Designing a nanobody against the UPF0102 protein A3E39_00830

An acidic surface is hard to bind. Its carboxylates are well solvated, and a binder that covers them must offer charges or hydrogen bonds in place of the lost water. The site on the bacterial UPF0102 protein A3E39_00830 posed this problem, with acidic side chains on a helix and nearby loops lying among hydrophobic ones. No binder described here was made or assayed, and all structures and binding effects are predictions.

Target sequence: MTQERRDLGARGEDLAADFFVKRGFRVIAKNWRCRAGEIDLVVLKGVDLRVIEVKTRKSLGAGYPEEAVTNRKLDHMEAVIVDFLEHHPGLPEDVHFDVLAIVIAPTGVPSFRYIPDIE

Starting nanobody sequence: QVQLQESGGGLVQAGGSLRLSCAASGNTDNIRVMGWYRQAPGKEREFVAGITRAGLTKYADSVKGRFTISRDNAKNTVYLQMNSLKPEDTAVYYCAVREGHGVRRVEDMDYWGQGTQVTVSS

The predicted pose of the binder on its target:
């Protein structure tokens, strides 16, 4: 992975965290990993617990990154969040899975497409 | 084809408990989500609880803290433990399964059981 791609991914994750904080959520995990896989972002507002798949692309002539999440990816995300909940007792058990697609223009201006409840 | 058979319904006094079971048979290898729905007289069928193969659970707000869903993947069986039952829990309870993800939308479920009556007397 190039330095530019690492920088883009890190920026995308920061933009996603800010996106949800501005919506009243608290970020409770970033890049959580376990044997079953990894999840990008976990956010909480009251009893509203959401797992966010963050997809980021530079605008080099393409639109938003692919918004679809495969059944296999969802299987892994579900297994990871089960492990996460075991390590964080007291969180709501009712979990929502969302996608946040981000395009960063050559000017550096980000655009967002938020797709809640992809499952 | 998947066939679903519910059991465990009945008559119980308010404050009591019941345990529902639903066994899936047939082509079960692709079942990802198992869940329970209910329909009271004169009302729409509504989501009660769901559980994924990984064990992630979801509950309707009206049953949180009182009902517990679980599943045995080896037996292709889902259970609903219903505690602190109220007269408003009276309904026909349906087992449903889905090969995709998500459980809250009735129209997305792929297979349905015949239902089992739960009656909670005051």
């Amino acid at each position: 992975m190039t330095q530019e791609r690492r920088d883009l991914g890190a920026r995308g994750e920061d933009l996603a965290a800010d996106f949800f904080v501005k919506r009243g959520f608290r970020v409770i995990a970033k890049n959580w990993r376990c044997r079953a896989g990894e999840i990008d972002l976990v956010v909480l507002k009251g009893v509203d617990l959401r797992v966010i798949e963050v997809k980021t692309r530079k605008s080099l002539g393409a639109g938003y990154p692919e918004e679809a999440v495969t059944n296999r990816k969802l299987d892994h995300m579900e297994a990871v969040i089960v492990d996460f909940l075991e390590h964080h007792p007291g969180l709501p058990e009712d979990v929502h899975f969302d996608v946040l697609a981000i395009v960063i223009a050559p000017t550096g201006v980000p655009s967002f497409r938020y797709i809640p409840d992809i499952e | 084809q998947v066939q679903l058979q519910e059991s465990g319904g009945g008559l119980v006094q308010a404050g009591g408990s019941l345990r529902l079971s639903c066994a899936a048979s047939g082509n079960t290898d692709n079942i990802r989500v198992m869940g329970w729905y209910r329909q009271a007289p004169g009302k729409e069928r509504e989501f009660v609880a769901g559980i994924t193969r990984a064990g992630l659970t979801k509950y309707a707000d009206s049953v949180k803290g009182r009902f517990t869903i679980s599943r045995d993947n080896a037996k292709n069986t889902v259970y609903l433990q219903m505690n602190s039952l109220k007269p408003e829990d009276t309904a026909v309870y349906y087992c449903a399964v889905r090969e995709g993800h998500g459980v809250r939308r009735v129209e997305d479920m792929d297979y349905w059981g015949q239902g089992t009556q739960v009656t909670v007397s005051s």

Numbering is sequential along each chain and follows no antibody scheme. In the starting model, the binder's Arg32 in CDR1 and His101 in CDR3 met the target helix around Asn71 and Asp75. CDR2 lay further along that helix and reached the target's Val95 and Phe97, while the binder's Arg104 paired with the target's Asp94. Every replacement was made in the binder, and each variant was compared with the current lead, initially the starting nanobody.

1. Replacing threonine 52 with histidine and glycine 55 with phenylalanine, both in CDR2, was predicted to destabilize the complex greatly. Thr52 had rested against the target's Glu78, and Gly55 had grazed its Val82. The variant could not be placed reliably, so its contacts were unknown. Two new rings may have crowded the loop, though neither was examined alone.

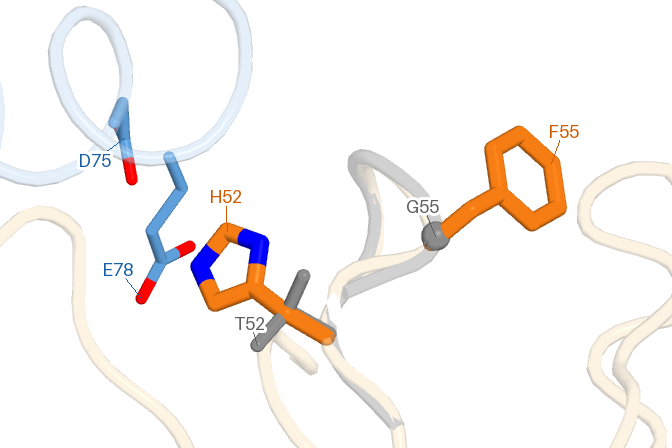
Thr52 to histidine and Gly55 to phenylalanine, overlaid on the earlier pose near target Asp75 and Glu78, with old side chains gray, new ones orange and target residues blue. In every panel, a dashed line is a polar contact in that particular model; the text counts only contacts that most of the models share.

2. Changing lysine 58 to leucine in CDR2 was predicted to be strongly destabilizing. Lys58 had made a hydrogen bond to the backbone of the target's Val95 and a salt bridge with its Glu119. Leucine's side chain can do neither, which probably explains why no dependable binding mode emerged.

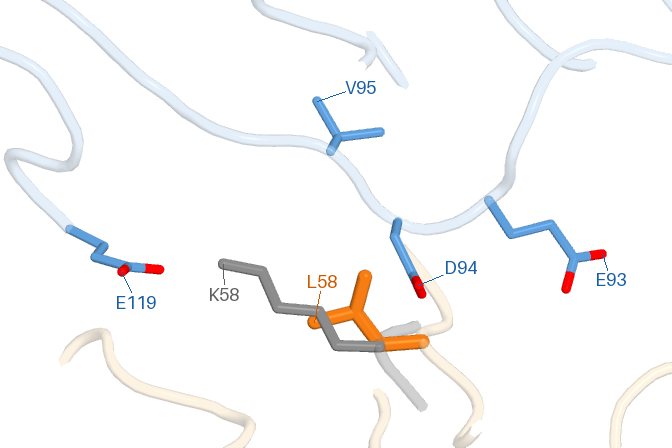
Lys58 to leucine, with target Glu93, Asp94, Val95 and Glu119.

3. Arginine 32 to histidine in CDR1, together with glycine 55 to tyrosine in CDR2, gave a complex predicted to be less stable. Arg32 had packed against the target's Asn71 and Asp75 and formed a salt bridge with the latter. The shorter, mostly neutral histidine only brushed Asp75, and Tyr55 touched the target's Val82 as lightly as glycine had. The lost ion pair was the likelier cause.

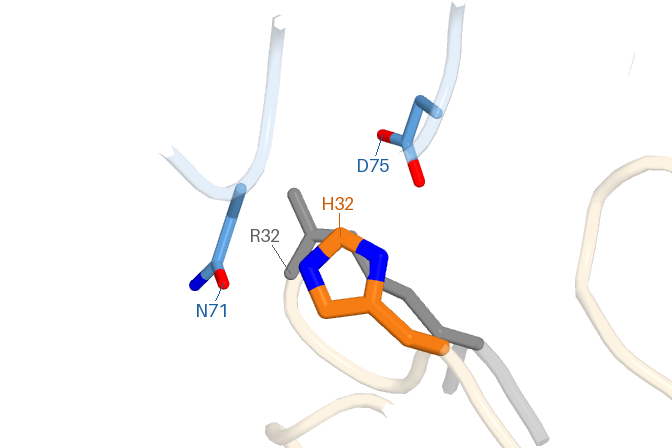
Arg32 to histidine, with target Asn71 and Asp75.

4. A variant combining leucine 56 to histidine in CDR2 with arginine 104 to methionine in CDR3 was predicted to destabilize the complex. Leu56 had covered the target's hydrophobic patch of Ile81, Val82, Val95 and Phe97, and Arg104 had paired with its Asp94. The new pose was uncertain. Either a polar ring on that patch or the loss of the positive charge could have been responsible.

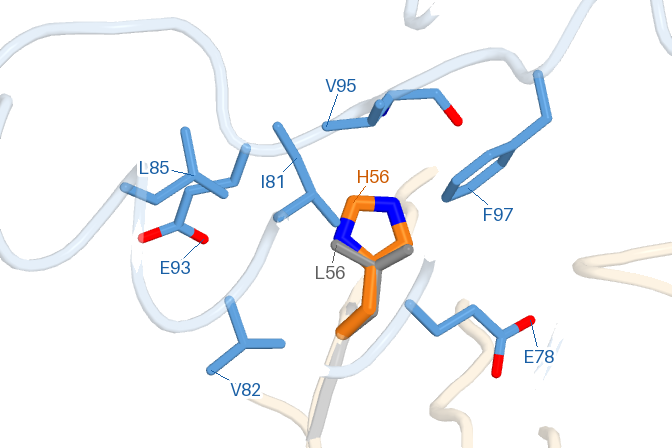
Leu56 to histidine, overlaid on the earlier pose among target Ile81, Val82, Val95 and Phe97.

5. With lysine 58 changed to methionine and histidine 101 to lysine, predicted stability fell steeply, and no credible pose remained. Methionine could not reproduce the polar bonds of Lys58. In CDR3, His101 had hydrogen-bonded to the target's Asn71 and Asp75 and packed against its Asn71, Leu74 and Glu119, a fit that a flexible lysine may have been unable to copy.

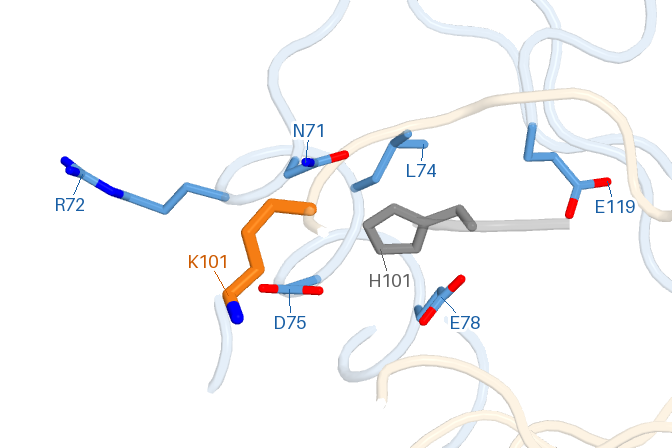
His101 to lysine, overlaid on the earlier pose near target Asn71, Leu74, Asp75 and Glu119.

6. Pairing arginine 32 to histidine with histidine 101 to phenylalanine was predicted to destabilize the complex. Both original side chains had bonded to the target's Asp75. Phenylalanine kept a ring but had no hydrogen-bonding atoms, so the aspartate may have lost two partners at once. The model was too uncertain to show this.

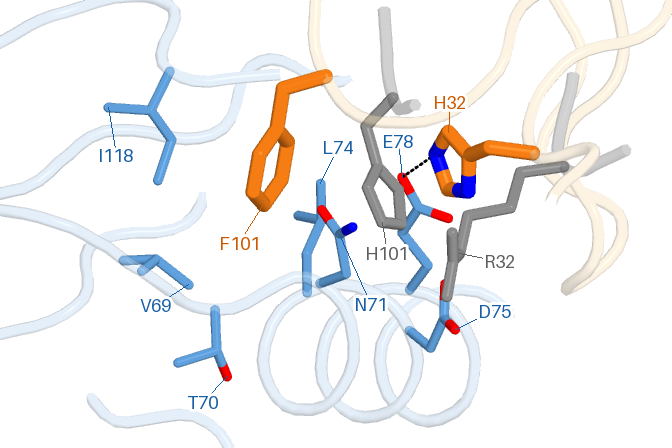
His101 to phenylalanine and Arg32 to histidine, with target Asn71, Leu74, Asp75 and Glu78.

7. Threonine 52 to arginine left the predicted stability essentially unchanged. Where threonine had simply packed against the target's Glu78, arginine formed salt bridges with Glu78 and Glu119 and also lay against Phe97. The binder shifted, however. Its Arg53 gained a salt bridge to the target's Asp75, while Lys58 and His101 lost hydrogen bonds to the target's Val95 and Asn71, respectively. Gains and losses apparently cancelled, and the replacement was not kept.

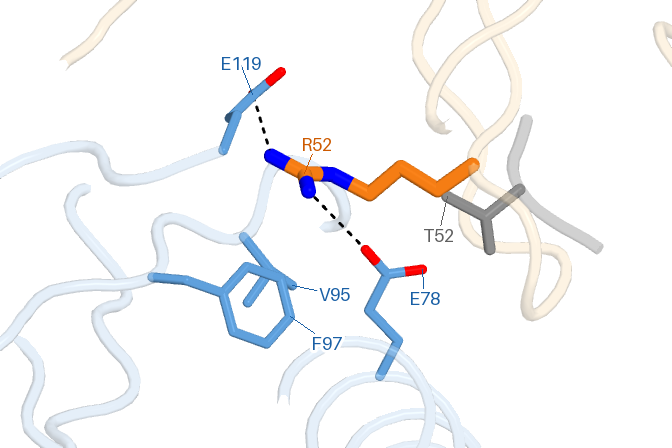
Thr52 to arginine, with target Glu78, Val95, Phe97 and Glu119.

8. Arginine 32 to tryptophan and arginine 104 to aspartate were together predicted to destabilize the complex severely. The arginines had paired with the target's Asp75 and Asp94, respectively. No reliable pose was found, plausibly because both salt bridges were forfeited and a negative charge now occupied the position that had faced Asp94.

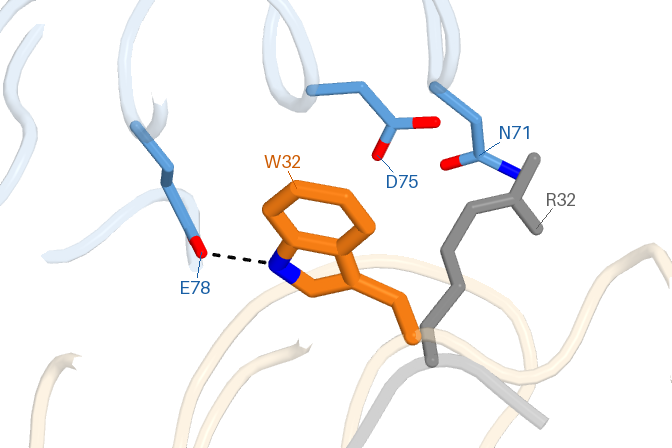
Arg32 to tryptophan, with target Asn71, Asp75 and Glu78.

9. Aspartate 29 to serine in CDR1, with lysine 58 to tyrosine, was predicted to stabilize the complex, and this variant became the current lead. Position 29 had no persistent target contact before or after. Tyr58 gave up the salt bridge to the target's Glu119 but kept the hydrogen bond to its Val95 backbone, suggesting that this bond mattered more than the charge. The binder's Arg53 also paired with the target's Asp75, and Leu56 reached its Glu78, although the binder's Asp61 came unfavorably close to the target's Asp94. The contributions of the two replacements could not be separated.

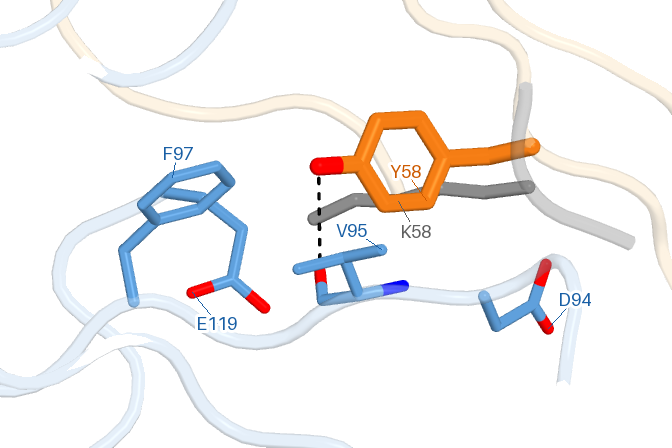
Lys58 to tyrosine, with target Asp94, Val95, Phe97 and Glu119.

10. Two CDR3 replacements, glutamate 99 to serine and aspartate 108 to arginine, brought a large predicted destabilization and no trustworthy pose. Glu99 had bonded to the target's Asn71 through its backbone, which serine also has, and Asp108 had made no lasting contact. The contacts did not explain the result, though a change in loop shape was possible.

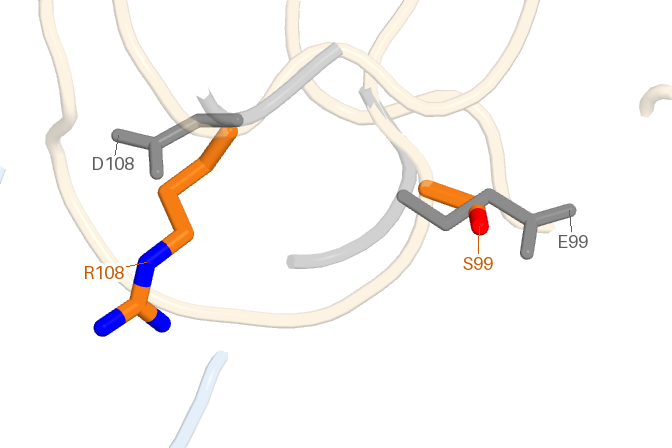
Glu99 to serine and Asp108 to arginine, overlaid on the earlier pose, with no target residue near enough to draw.

11. Threonine 52 to histidine, this time with glycine 100 to leucine in CDR3, was predicted to destabilize the complex sharply. In the current lead, Thr52 both packed against and hydrogen-bonded to the target's Glu78, while Gly100 skimmed its Asn71. The variant's position was unresolved. Histidine may have fitted poorly, or the loop may have needed glycine's flexibility.

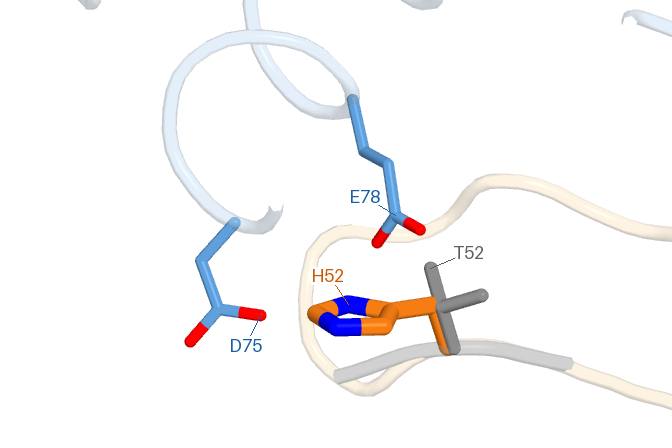
Thr52 to histidine, overlaid on the earlier pose near target Asp75 and Glu78.

12. Changing threonine 52 to lysine was predicted to stabilize the complex, and the replacement was carried forward. Lys52 retained the packing against the target's Glu78 and exchanged a hydrogen bond for salt bridges with Glu78 and Glu119. The binder's His101 gained a hydrogen bond to the target's Asp75, while Arg32 lost contacts with its Leu74 and Glu78. Arginine had reached the same two glutamates without net benefit, so the slimmer lysine may have fitted more easily, although arginine had been tried in an earlier lead.

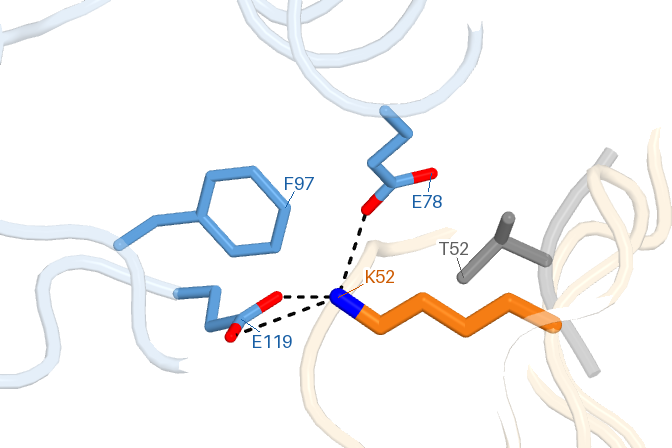
Thr52 to lysine, with target Glu78, Phe97 and Glu119.

13. Predicted stability dropped heavily when tyrosine 58 became leucine and arginine 104 became tyrosine. Tyr58 had packed against the target's Asp94 and Val95 and bonded to the Val95 backbone, whereas leucine merely lay against Glu93 and Asp94. Tyr104 made no consistent contact in place of the salt bridge to Asp94. The binder's Lys52 also lost both its salt bridges, which a new one from Arg98 to the target's Glu119 apparently could not offset.

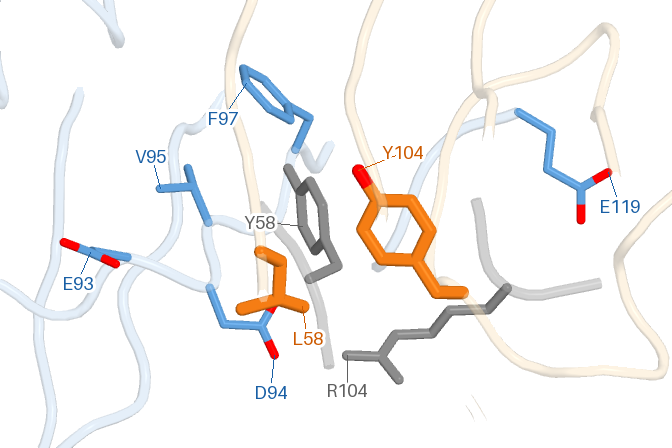
Tyr58 to leucine and Arg104 to tyrosine, with target Glu93, Asp94, Val95 and Glu119.

14. Arginine 98 to serine and glycine 102 to asparagine, both in CDR3, were predicted to stabilize the complex and passed into the current lead. Neither residue at position 98 held a steady target contact, and Asn102 only grazed the target's Glu119, as glycine had. The binder's His101 even lost its hydrogen bond to the target's Asn71. The contacts offered no explanation for the gain.

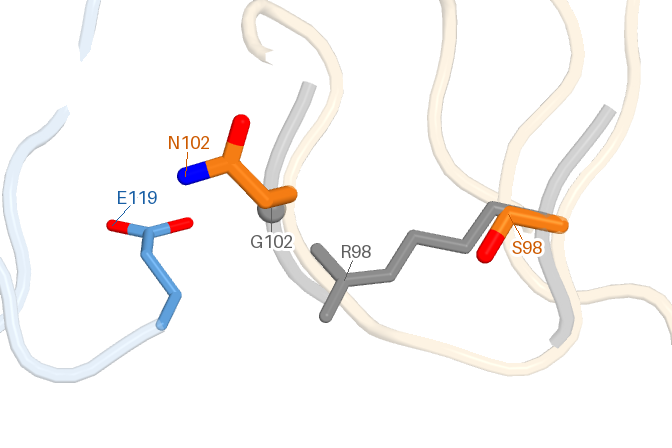
Gly102 to asparagine and Arg98 to serine, with target Glu119.

15. The combination of arginine 32 to proline and tyrosine 59 to arginine was predicted to be destabilizing. Proline lost the contacts with the target's Asn71 and Asp75. In CDR2, Tyr59 had only brushed the target's Asp94, whereas Arg59 formed a salt bridge with its Glu93. This ion pair and new hydrogen bonds from CDR3 seemed insufficient to make up for Arg32.

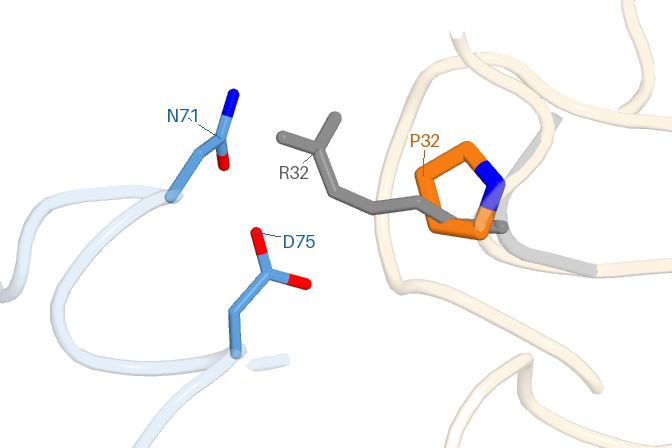
Arg32 to proline, with target Asn71 and Asp75.

16. Arginine 32 to serine, with tyrosine 59 to serine, was predicted to destabilize the complex greatly. Ser32 kept no steady hold on the target, and the binder's Arg53 also let go of the target's Asp75. Ser59 made only glancing contact with the target's Glu93 and Asp94. The absence of a compensating salt bridge may explain why the loss exceeded that of the previous variant.

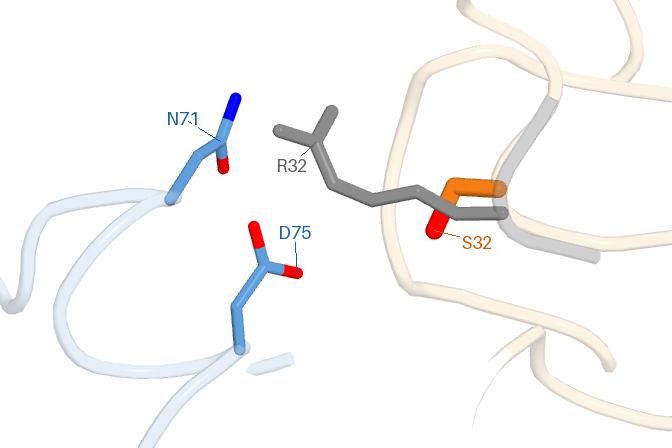
Arg32 to serine, with target Asn71 and Asp75.

17. A large predicted destabilization followed alanine 54 to valine in CDR2 and histidine 101 to asparagine. Val54 packed against the target's Glu78 just as alanine had. Asn101 kept only the contact with the target's Leu74, losing the packing against Asn71 and Glu119 and the hydrogen bond to Asp75. The binder's Lys52 and Arg53 each lost a salt bridge too. The histidine ring may have helped seat both loops, though valine's added bulk could have contributed to the loss.

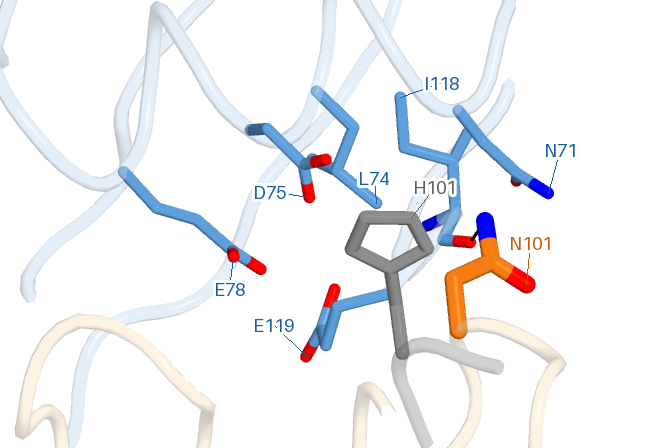
His101 to asparagine, with target Asn71, Leu74, Asp75 and Glu119.

18. Threonine 57 to phenylalanine and tyrosine 58 to valine, neighbors in CDR2, were predicted to destabilize the complex. Position 57 stayed at the fringe of the target's Glu93 and Asp94. Val58 scarcely reached Asp94 and lost tyrosine's packing and hydrogen bond at Val95. The binder's Arg104 took up bonds to the target's Val95 backbone and Glu119, perhaps softening the loss.

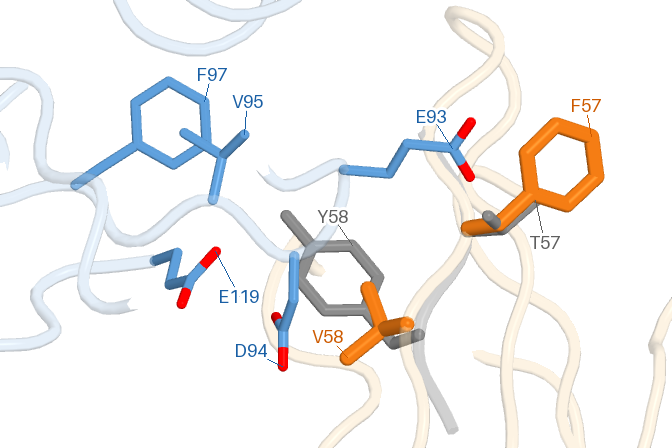
Tyr58 to valine and Thr57 to phenylalanine, with target Glu93, Asp94 and Val95.

The best design overall was variant 14, carrying aspartate 29 to serine, threonine 52 to lysine, lysine 58 to tyrosine, arginine 98 to serine and glycine 102 to asparagine. Its interface was modelled with confidence, and its complex was predicted to be far more stable than the starting one.

Final nanobody sequence: QVQLQESGGGLVQAGGSLRLSCAASGNTSNIRVMGWYRQAPGKEREFVAGIKRAGLTYYADSVKGRFTISRDNAKNTVYLQMNSLKPEDTAVYYCAVSEGHNVRRVEDMDYWGQGTQVTVSS

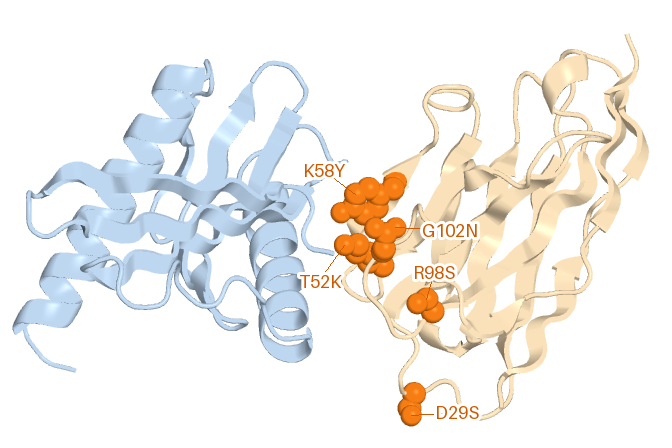
The final complex, with the target pale blue, the binder pale orange and the side chains that differ from the start as orange spheres.

The predictions favored positive charges placed at particular carboxylates on this target: the binder's Arg32 and Arg53 at Asp75, Lys52 between Glu78 and Glu119, and Arg104 at Asp94. Of these, only Lys52 was shown by a single replacement to improve the predicted complex. Adding positive charge elsewhere did not reliably help.

Binder position 58 favored a long side chain able to hydrogen-bond to the target's Val95 backbone, with tyrosine adding packing. The hydrophobic Leu56 covered the target's Ile81, Val82 and Phe97, and His101 combined ring packing at the target's Asn71, Leu74 and Glu119 with a hydrogen bond to its Asp75.

The predictions argued against nonpolar side chains at binder position 58. Less certainly, because these replacements always came in pairs, they also disfavored giving up Arg32, Leu56, His101 or Arg104, putting histidine at position 52, and replacing Gly55 or Gly100 with bulky residues.